# Side-chain replacements in a minibinder against a glycerophosphoryl diester phosphodiesterase

The binder covers a loop-rich surface of a Flavobacteriaceae glycerophosphoryl diester phosphodiesterase, where histidines and aromatic side chains lie beside short helices bearing leucines and charged residues. All structures and binding effects here come from computation, not experiment.

Target sequence: MKYVFLLFLASFNLWAQNMDTKIIAHRGAWKEYNLPQNSIASLNKAIELKCFGTEFDVHLTKDNVVVVNHDHDFYGLDIETSNYNELLMKEHPNGEKIPTLAEYFAAGLNQKATKLILEIKTSAIDGTNRTKKLIDVILKELPQTATPDNVEFILFDFDSAVYLKQQAPHFSVHYLNGDKAAEEIQAVNLNGIDYHFKLFLNNPDLLKEFQQKHLKTNSWTVNDLNIAKQFDAAKIDYITTDYPQLFLQNGL

Starting binder, 64 residues: MRPEFKERKIQMIRSMNREELKEFVDDKMDNNLSLEAMRELRKFMDENSLPETIEEVLRKYLGL

Computed backbone of the complex, before any changes:
Amino acid sequence: MKYVFLLFLASFNLWAQNMDTKIIAHRGAWKEYNLPQNSIASLNKAIELKCFGTEFDVHLTKDNVVVVNHDHDFYGLDIETSNYNELLMKEHPNGEKIPTLAEYFAAGLNQKATKLILEIKTSAIDGTNRTKKLIDVILKELPQTATPDNVEFILFDFDSAVYLKQQAPHFSVHYLNGDKAAEEIQAVNLNGIDYHFKLFLNNPDLLKEFQQKHLKTNSWTVNDLNIAKQFDAAKIDYITTDYPQLFLQNGL
Amino acid sequence: MRPEFKERKIQMIRSMNREELKEFVDDKMDNNLSLEAMRELRKFMDENSLPETIEEVLRKYLGL
């Protein structure tokens, strides 16, 4: 009986120690593998690594197609002022075309180990108004396989994040812009924050303020292993990184 | 809540080196700025020494 109790505690402690903070691949697993950011290839690599999540960015084309890309342009073509078929004239270096959201979901939602973390980019041409239009198109296009268990949302635009949470209350929505306190996030029913890592380094008590309100905590872009270990020791929920392989190999 | 977070954003930017600030501007500074304003800020950063011009970046881009 004494040895069974000690073995049970040792097993529990080792299991909890190794899996506290979850790793999200920033724009897929691109940098360590020389793949394009936000590509299907980098999505597939993040899934192969069994990352907790893979983050990607979406914009709305002139003709209302949701496409996957971080920057406002795709190899010199401005996304918001181009029709989708014009964007197909350019390629990633690996020969991929710009993915649609539907294509990205089809590639990524056929497995259950890796969550899709969707950043809704703020519209540069009409701010919150057009960002809400992008949200409406996203929500209309969600396949039945996109559920609150495997899709989460992140946004910089606070009013758009509030709108999204009102329209899709069962999905997790996290705020990015770093200008809201924990009570402000809680007051509008957002589920967490995903703030720049320097905000937490420069303000050591800030992470605890969100944790005390039971909000999810994430940070971007954490590329230094020692900073990642510091945040793991501080019980951050997630880390978004360009080095998911390195972090996973080091027990994160 | 703007005053205390405004100060935190200023201190965050002041703690960045040139590479970090360039990455920050390129990645996640989508605070409803136009594409023209973002391009102007990137051009300004490319033409200037960032440690000596951090106040100009704060005034121009972030309203700080």

Each round alters the working design, the best so far, and is compared with it. Replacements are discarded unless noted. Replaced residues belong to the binder, and the partners they touch belong to the target.

## Round 1: F5H, S15W

In helix 1, F5 rests against target residues G178 to A181 and L206, while S15 hydrogen-bonds to K198 and N202. Predicted binding worsens greatly. The variant has no reliable placement, perhaps because histidine is too polar for the leucine contact or tryptophan too bulky for serine's position.

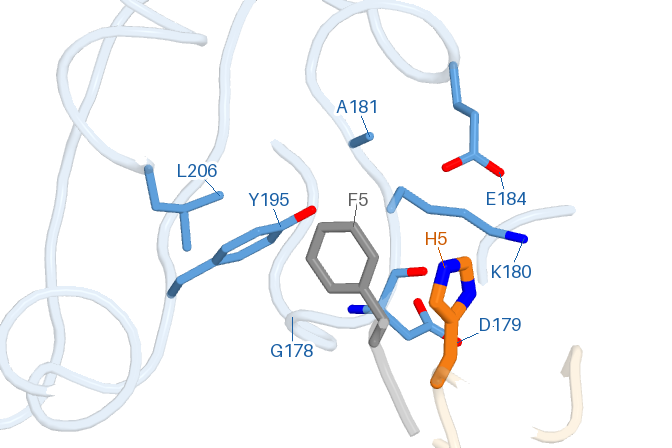
F5H (old side chain gray, new orange) with target residues in blue, including G178 to A181 and L206. Throughout, dashed lines are the polar contacts of just the one model drawn; the text goes by what most predictions agree on, which may be fewer bonds.

## Round 2: R8E, E20D

R8 in helix 1 touches target N203, and E20 in helix 2 forms a salt bridge with K198. With these replacements, the binder is expected to bind far worse. Its position becomes uncertain. Aspartate may fall short of K198, and E8 brings negative charge toward an acidic target helix.

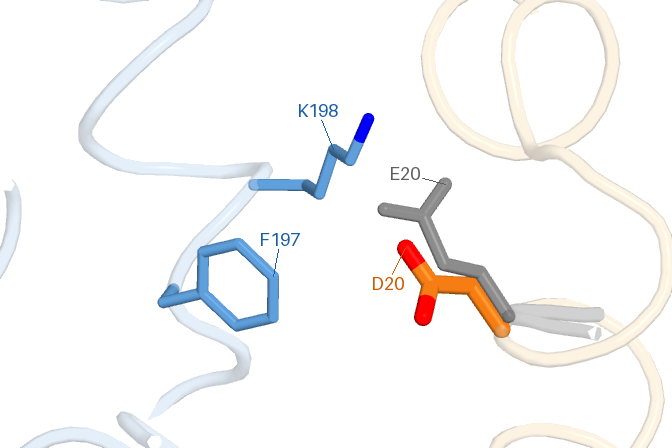
E20D, overlaid on the earlier pose, with target F197 and K198.

## Round 3: F5M, F24W, L35V

F5 lies by target G178 to A181 and L206, F24 in helix 2 meets H196 and W220, and L35 in helix 3 meets H72 and A124. The combination seems to hurt modelled binding. W24 keeps its partners and binder R8 gains a salt bridge to E209, but M5 loses G178 and V35 loses H72, which may outweigh that gain.

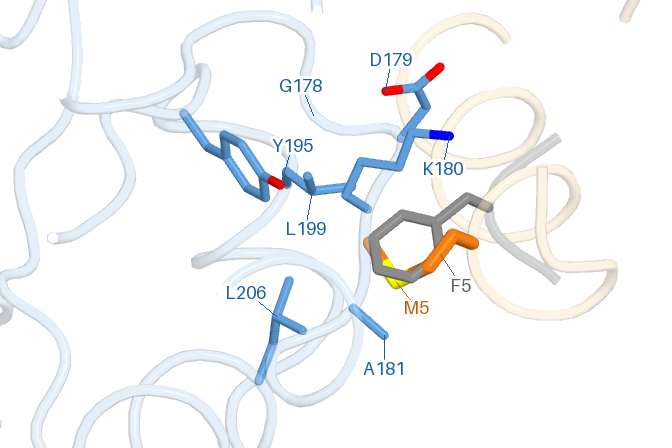
F5M with target G178 to A181, L199 and L206.

## Round 4: D27E, K28Q

In helix 2, D27 forms a salt bridge with target R27, touches H70 and W220, and makes a backbone hydrogen bond with K121. K28 only grazes F156 and N177. When both are replaced, predicted binding strengthens, and the variant becomes the working design.

E27 keeps the salt bridge and hydrogen-bonds to H26 and H70, although it loses K121 and approaches the like-charged E119. Q28 remains peripheral, and binder E23 gains a hydrogen bond to T221. Glutamate's longer reach plausibly helps, but neither replacement is tested alone.

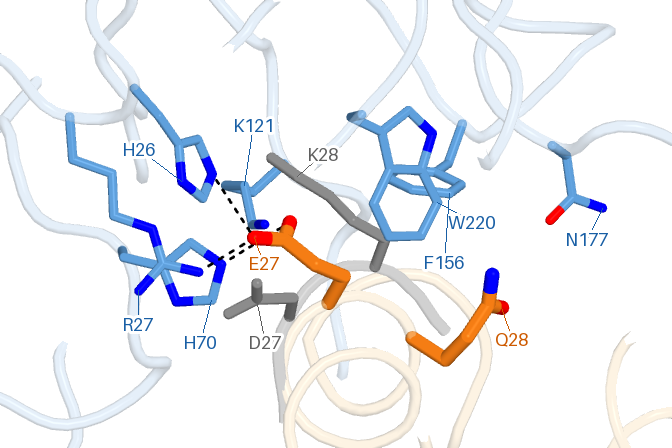
D27E and K28Q with target H26, R27, H70, F156, N177 and W220.

## Round 5: E23Q, F24V, D26V

Along helix 2, E23 touches target W220 and hydrogen-bonds to T221, F24 meets H196 and W220, and D26 brushes H70. The target is predicted to find this variant a far looser partner. Q23 keeps its contacts and V26 stays marginal. V24 loses W220 and binder E27 loses its H26 bond, suggesting that valine leaves this aromatic patch underfilled.

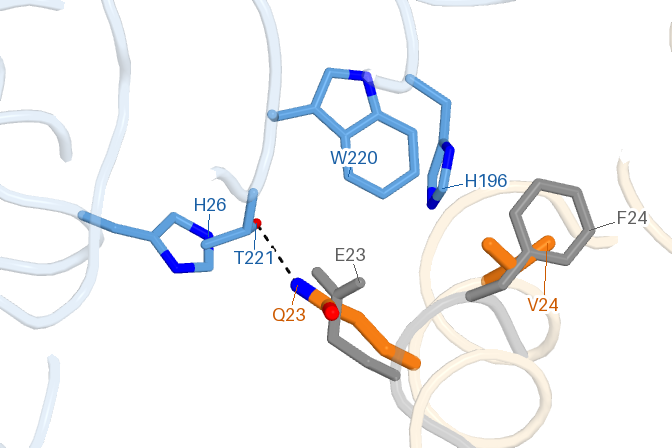
E23Q and F24V with target H26, H196, W220 and T221.

## Round 6: E20R, E23H

E20 lies against target F197 and pairs with K198, while E23 engages W220 and T221. Computed binding worsens sharply. No dependable pose emerges, and repulsion between R20 and the target lysine is one possible cause.

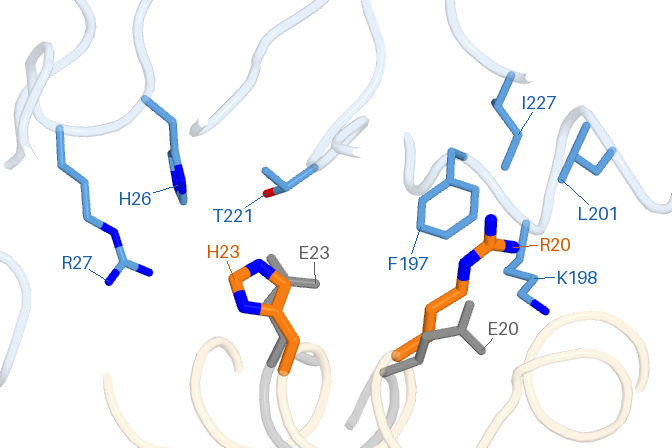
E20R and E23H, overlaid on the earlier pose, with target F197, K198 and T221.

## Round 7: F5Y, R8I, S15N

F5 covers target G178 to A181 and L206, R8 touches N203, and S15 bonds to K198 and N202. With all three replaced, predicted binding is much poorer. Y5 gains a hydrogen bond to E209 but leaves G178 and D179, I8 keeps N203, and N15 loses N202. The new bond apparently cannot offset the losses.

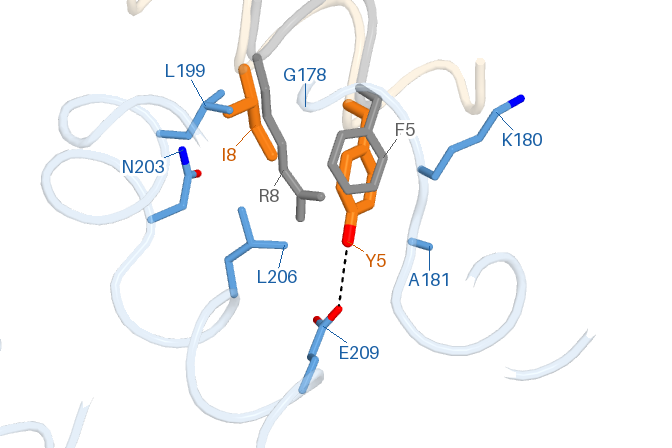
F5Y and R8I with target G178, K180, A181, N203, L206 and E209.

## Round 8: F24W, E27Y, L35E

F24 meets target H196 and W220, E27 engages H26, R27 and H70, and L35 meets H72 and A124. These replacements seem to hurt modelled binding badly. Y27 hydrogen-bonds to H26 and R27 but cannot form a salt bridge, W24 only skims its partners, and E35 disengages. Lost charge pairing and lost nonpolar contact probably both contribute.

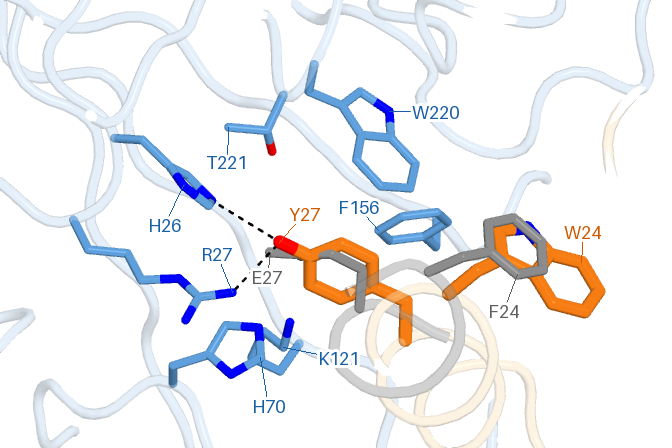
E27Y and F24W with target H26, R27, H70, F156 and W220.

## Round 9: R2S, E27D, N31E

R2, in the N-terminal loop, forms salt bridges with target E183 and E184. In helix 2, E27 engages H26, R27 and H70, and N31 hydrogen-bonds to E119 and the T122 backbone. When these are replaced, binding should weaken, by prediction. S2 detaches, D27 loses H26, and E31 gives up its hydrogen bonds and sits near D157. The added negative character likely suits these acidic surroundings poorly.

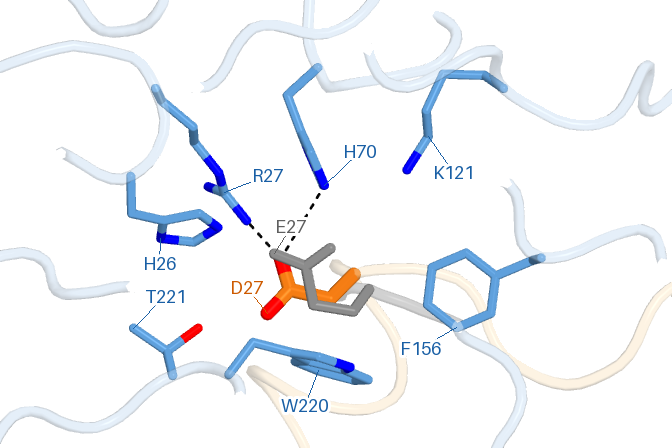
E27D with target H26, R27, H70 and W220.

## Round 10: F5M, K9M, M12A

In helix 1, F5 covers target G178 to A181 and L206, K9 hydrogen-bonds to the N177 backbone, and M12 touches H196, K198 and L199. The target is predicted to find this variant a far tighter partner, and it becomes the working design.

M5 retains K180, A181 and L206, M9 meets G178 and L199, and A12 keeps K198 and L199. Binder R8 gains L206 and a salt bridge to E209, and M16 reaches K198, though E27 loses its H26 bond. Flexible methionines and a small alanine may let the helix settle against the leucines. Credit belongs to the set, since F5M also appears in the weaker variant of round 3.

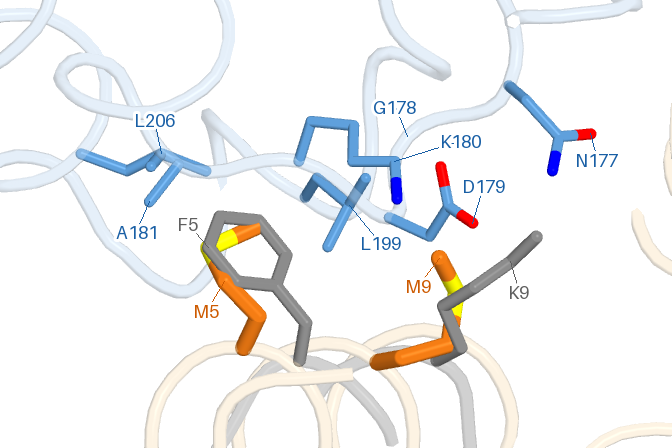
F5M and K9M with target N177 to A181, L199 and L206.

## Round 11: E23S, Q28N, D30L

In helix 2, E23 engages target W220 and T221, and D30 hydrogen-bonds to H72. Q28 now lies against F156, N177 and W220 and bonds to the N177 backbone. Predicted binding falls steeply. S23 hardly reaches its partners, N28 keeps only F156, and L30 touches H72 without bonding. Side-chain length and polarity both appear to matter here.

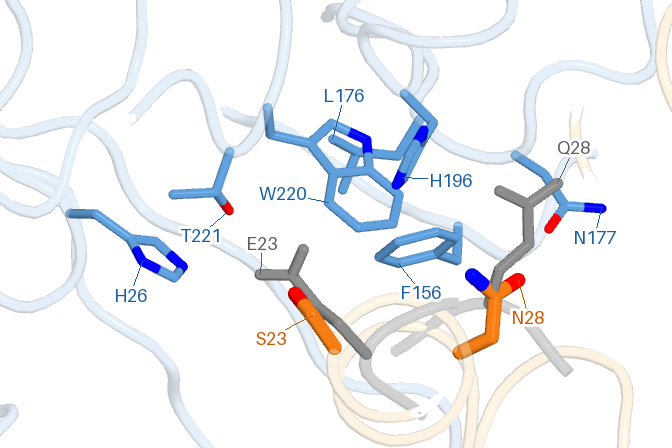
Q28N and E23S with target F156, N177, W220 and T221.

## Round 12: R2Q, A12S, Q28L

R2 pairs with target E183 and E184, A12 touches K198 and L199, and Q28 bonds to N177 beside F156 and W220. The altered binder is expected to bind far worse. Q2 detaches, S12 trades L199 for a hydrogen bond to N202, and L28 merely grazes N177. Binder Y61 also loses its N177 bond, so lost polar anchors are a likely cause.

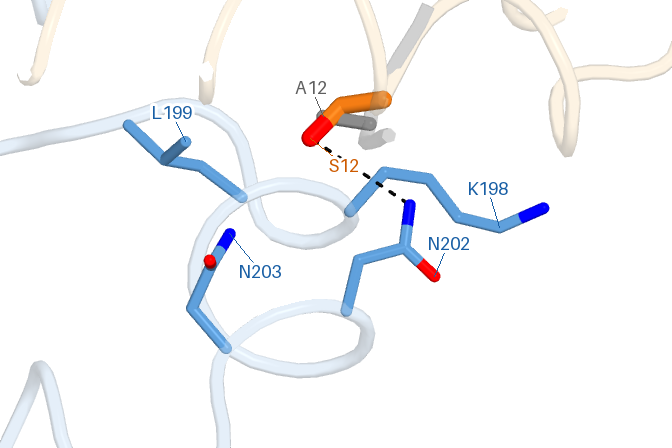
A12S with target K198, L199, N202 and N203.

## Round 13: E20I, Q28Y

E20 meets target F197 and K198, while Q28 sits among F156, N177 and W220. The pair seems to damage computed binding severely. The binder cannot be placed with confidence, possibly because isoleucine cannot pair with K198.

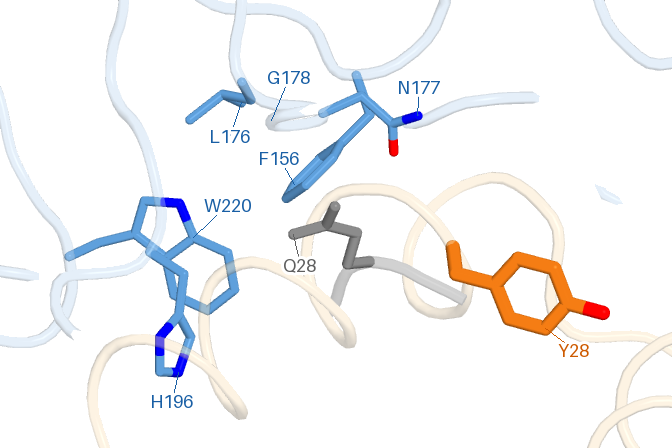
Q28Y, overlaid on the earlier pose, with target F156, N177 and W220.

## Round 14: R2S, R8Y

R2 forms salt bridges with target E183 and E184, and R8 forms one with E209 while touching N203 and L206. When both are replaced, modelled binding weakens greatly. S2 detaches, and Y8 keeps N203 and L206 but loses E209, which binder E4 now approaches. These glutamates appear to need positive partners.

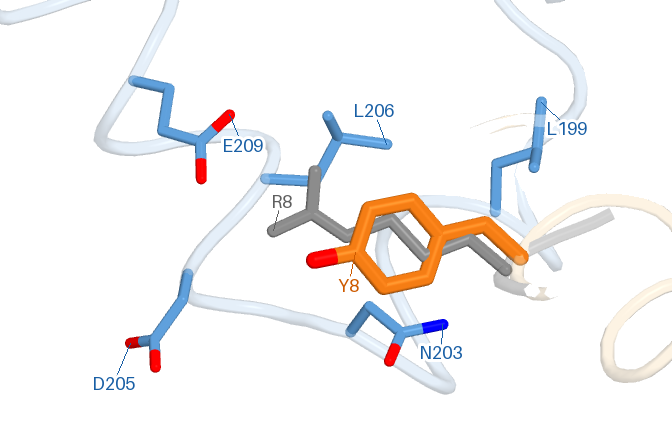
R8Y with target N203, L206 and E209.

## Round 15: M5Q, M16L

M5 touches target K180, A181 and L206, and M16, in the loop after helix 1, touches H196 and K198. The variant is predicted to be a much looser partner. Q5 exchanges its contacts for a hydrogen bond to the D179 backbone, and L16 loses H196. Methionine's long nonpolar chain probably fits better.

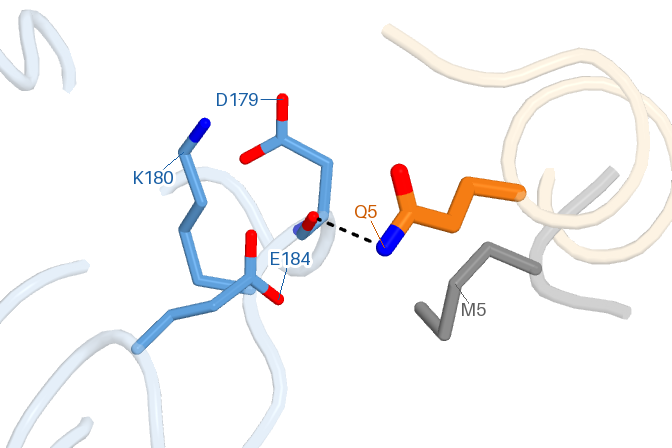
M5Q, with the old binder overlaid on the new pose, beside target D179, K180 and E184.

## Round 16: E23S, Y61Q

E23 engages target W220 and T221, and Y61 in helix 4 hydrogen-bonds to the N177 backbone. Predicted binding worsens greatly. S23 loses T221, Q61 disengages, and binder Q28 also lets go of N177. Tyrosine may help hold its neighbor against this target loop.

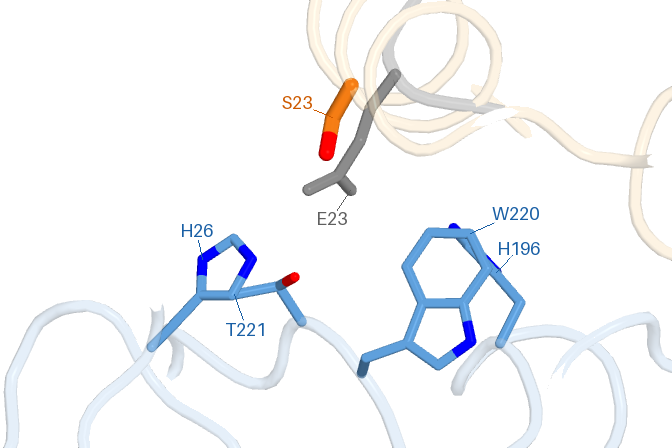
E23S with target H26, H196, W220 and T221.

## Round 17: A12M, Q28Y

A12 touches target K198 and L199, while Q28 meets F156, W220 and the N177 backbone. With these replacements, the binder is expected to bind worse. M12 regains H196, but binder R8, M16 and F24 lose L206, K198 and H196 respectively, which suggests crowding. Y28 bonds to N177 but loses W220. The variant's retained pose points to E20I as the larger problem in round 13.

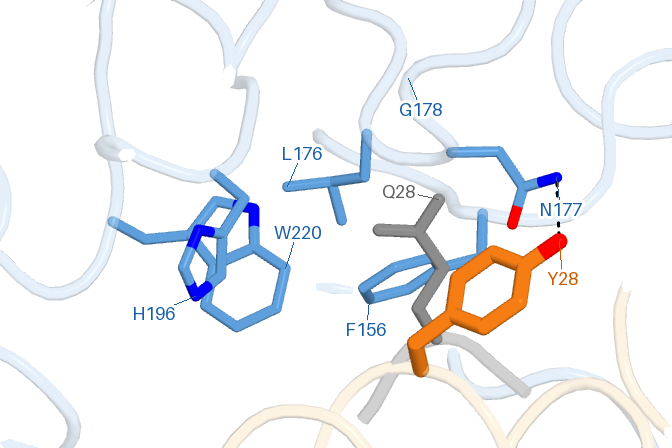
Q28Y with target F156, N177, H196 and W220.

## Round 18: A12M, Q28K

A12 again starts against target K198 and L199, and Q28 against F156, N177 and W220. This pair seems to hurt modelled binding heavily. M12 reaches H196, K28 bonds to N177 but loses W220, and binder M5 and R8 both leave L206. Only position 28 differs from round 17, so lysine appears less suitable than tyrosine, perhaps because its charge lies beside aromatic residues.

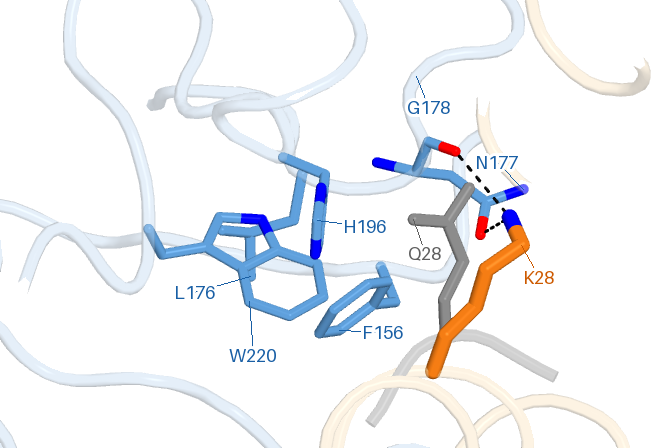
Q28K with target F156, N177, H196 and W220.

## The final design and the target's preferences

The best design comes from round 10 and carries F5M, K9M, M12A, D27E and K28Q. Its interface is confidently modelled, and its predicted binding is far better than that of the start.

Final binder: MRPEMKERMIQAIRSMNREELKEFVDEQMDNNLSLEAMRELRKFMDENSLPETIEEVLRKYLGL

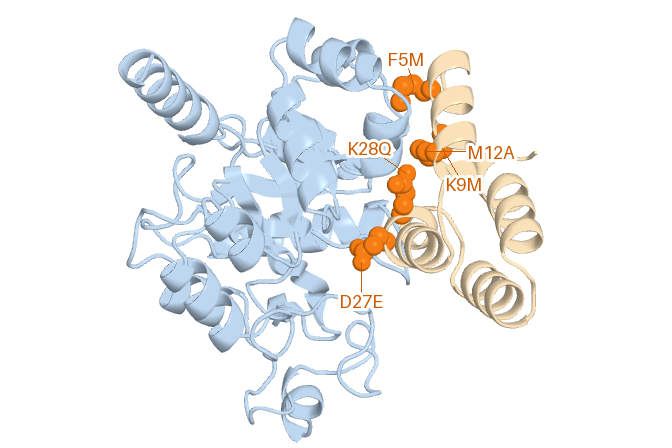
The final complex, with the target pale blue, the binder pale orange and the replaced side chains as orange spheres.

Because replacements come in groups, preferences at single positions are inferences. In helix 1, the predictions favor methionines at 5 and 9 with alanine at 12, facing target L199 and L206, and a small polar residue at 15 for N202. They favor arginines at 2 and 8 opposite E183, E184 and E209, and methionine at 16 against H196 and K198.

In helix 2, they favor glutamates at 20, 23 and 27, which reach target K198, T221 and R27 respectively, and phenylalanine at 24 against H196. Glutamine at 28, between F156 and W220, shares the N177 backbone with binder Y61. The predictions disfavor removing these charge pairs, shortening the polar side chains, adding bulk at 12, or putting polar groups at 5 or in place of binder L35.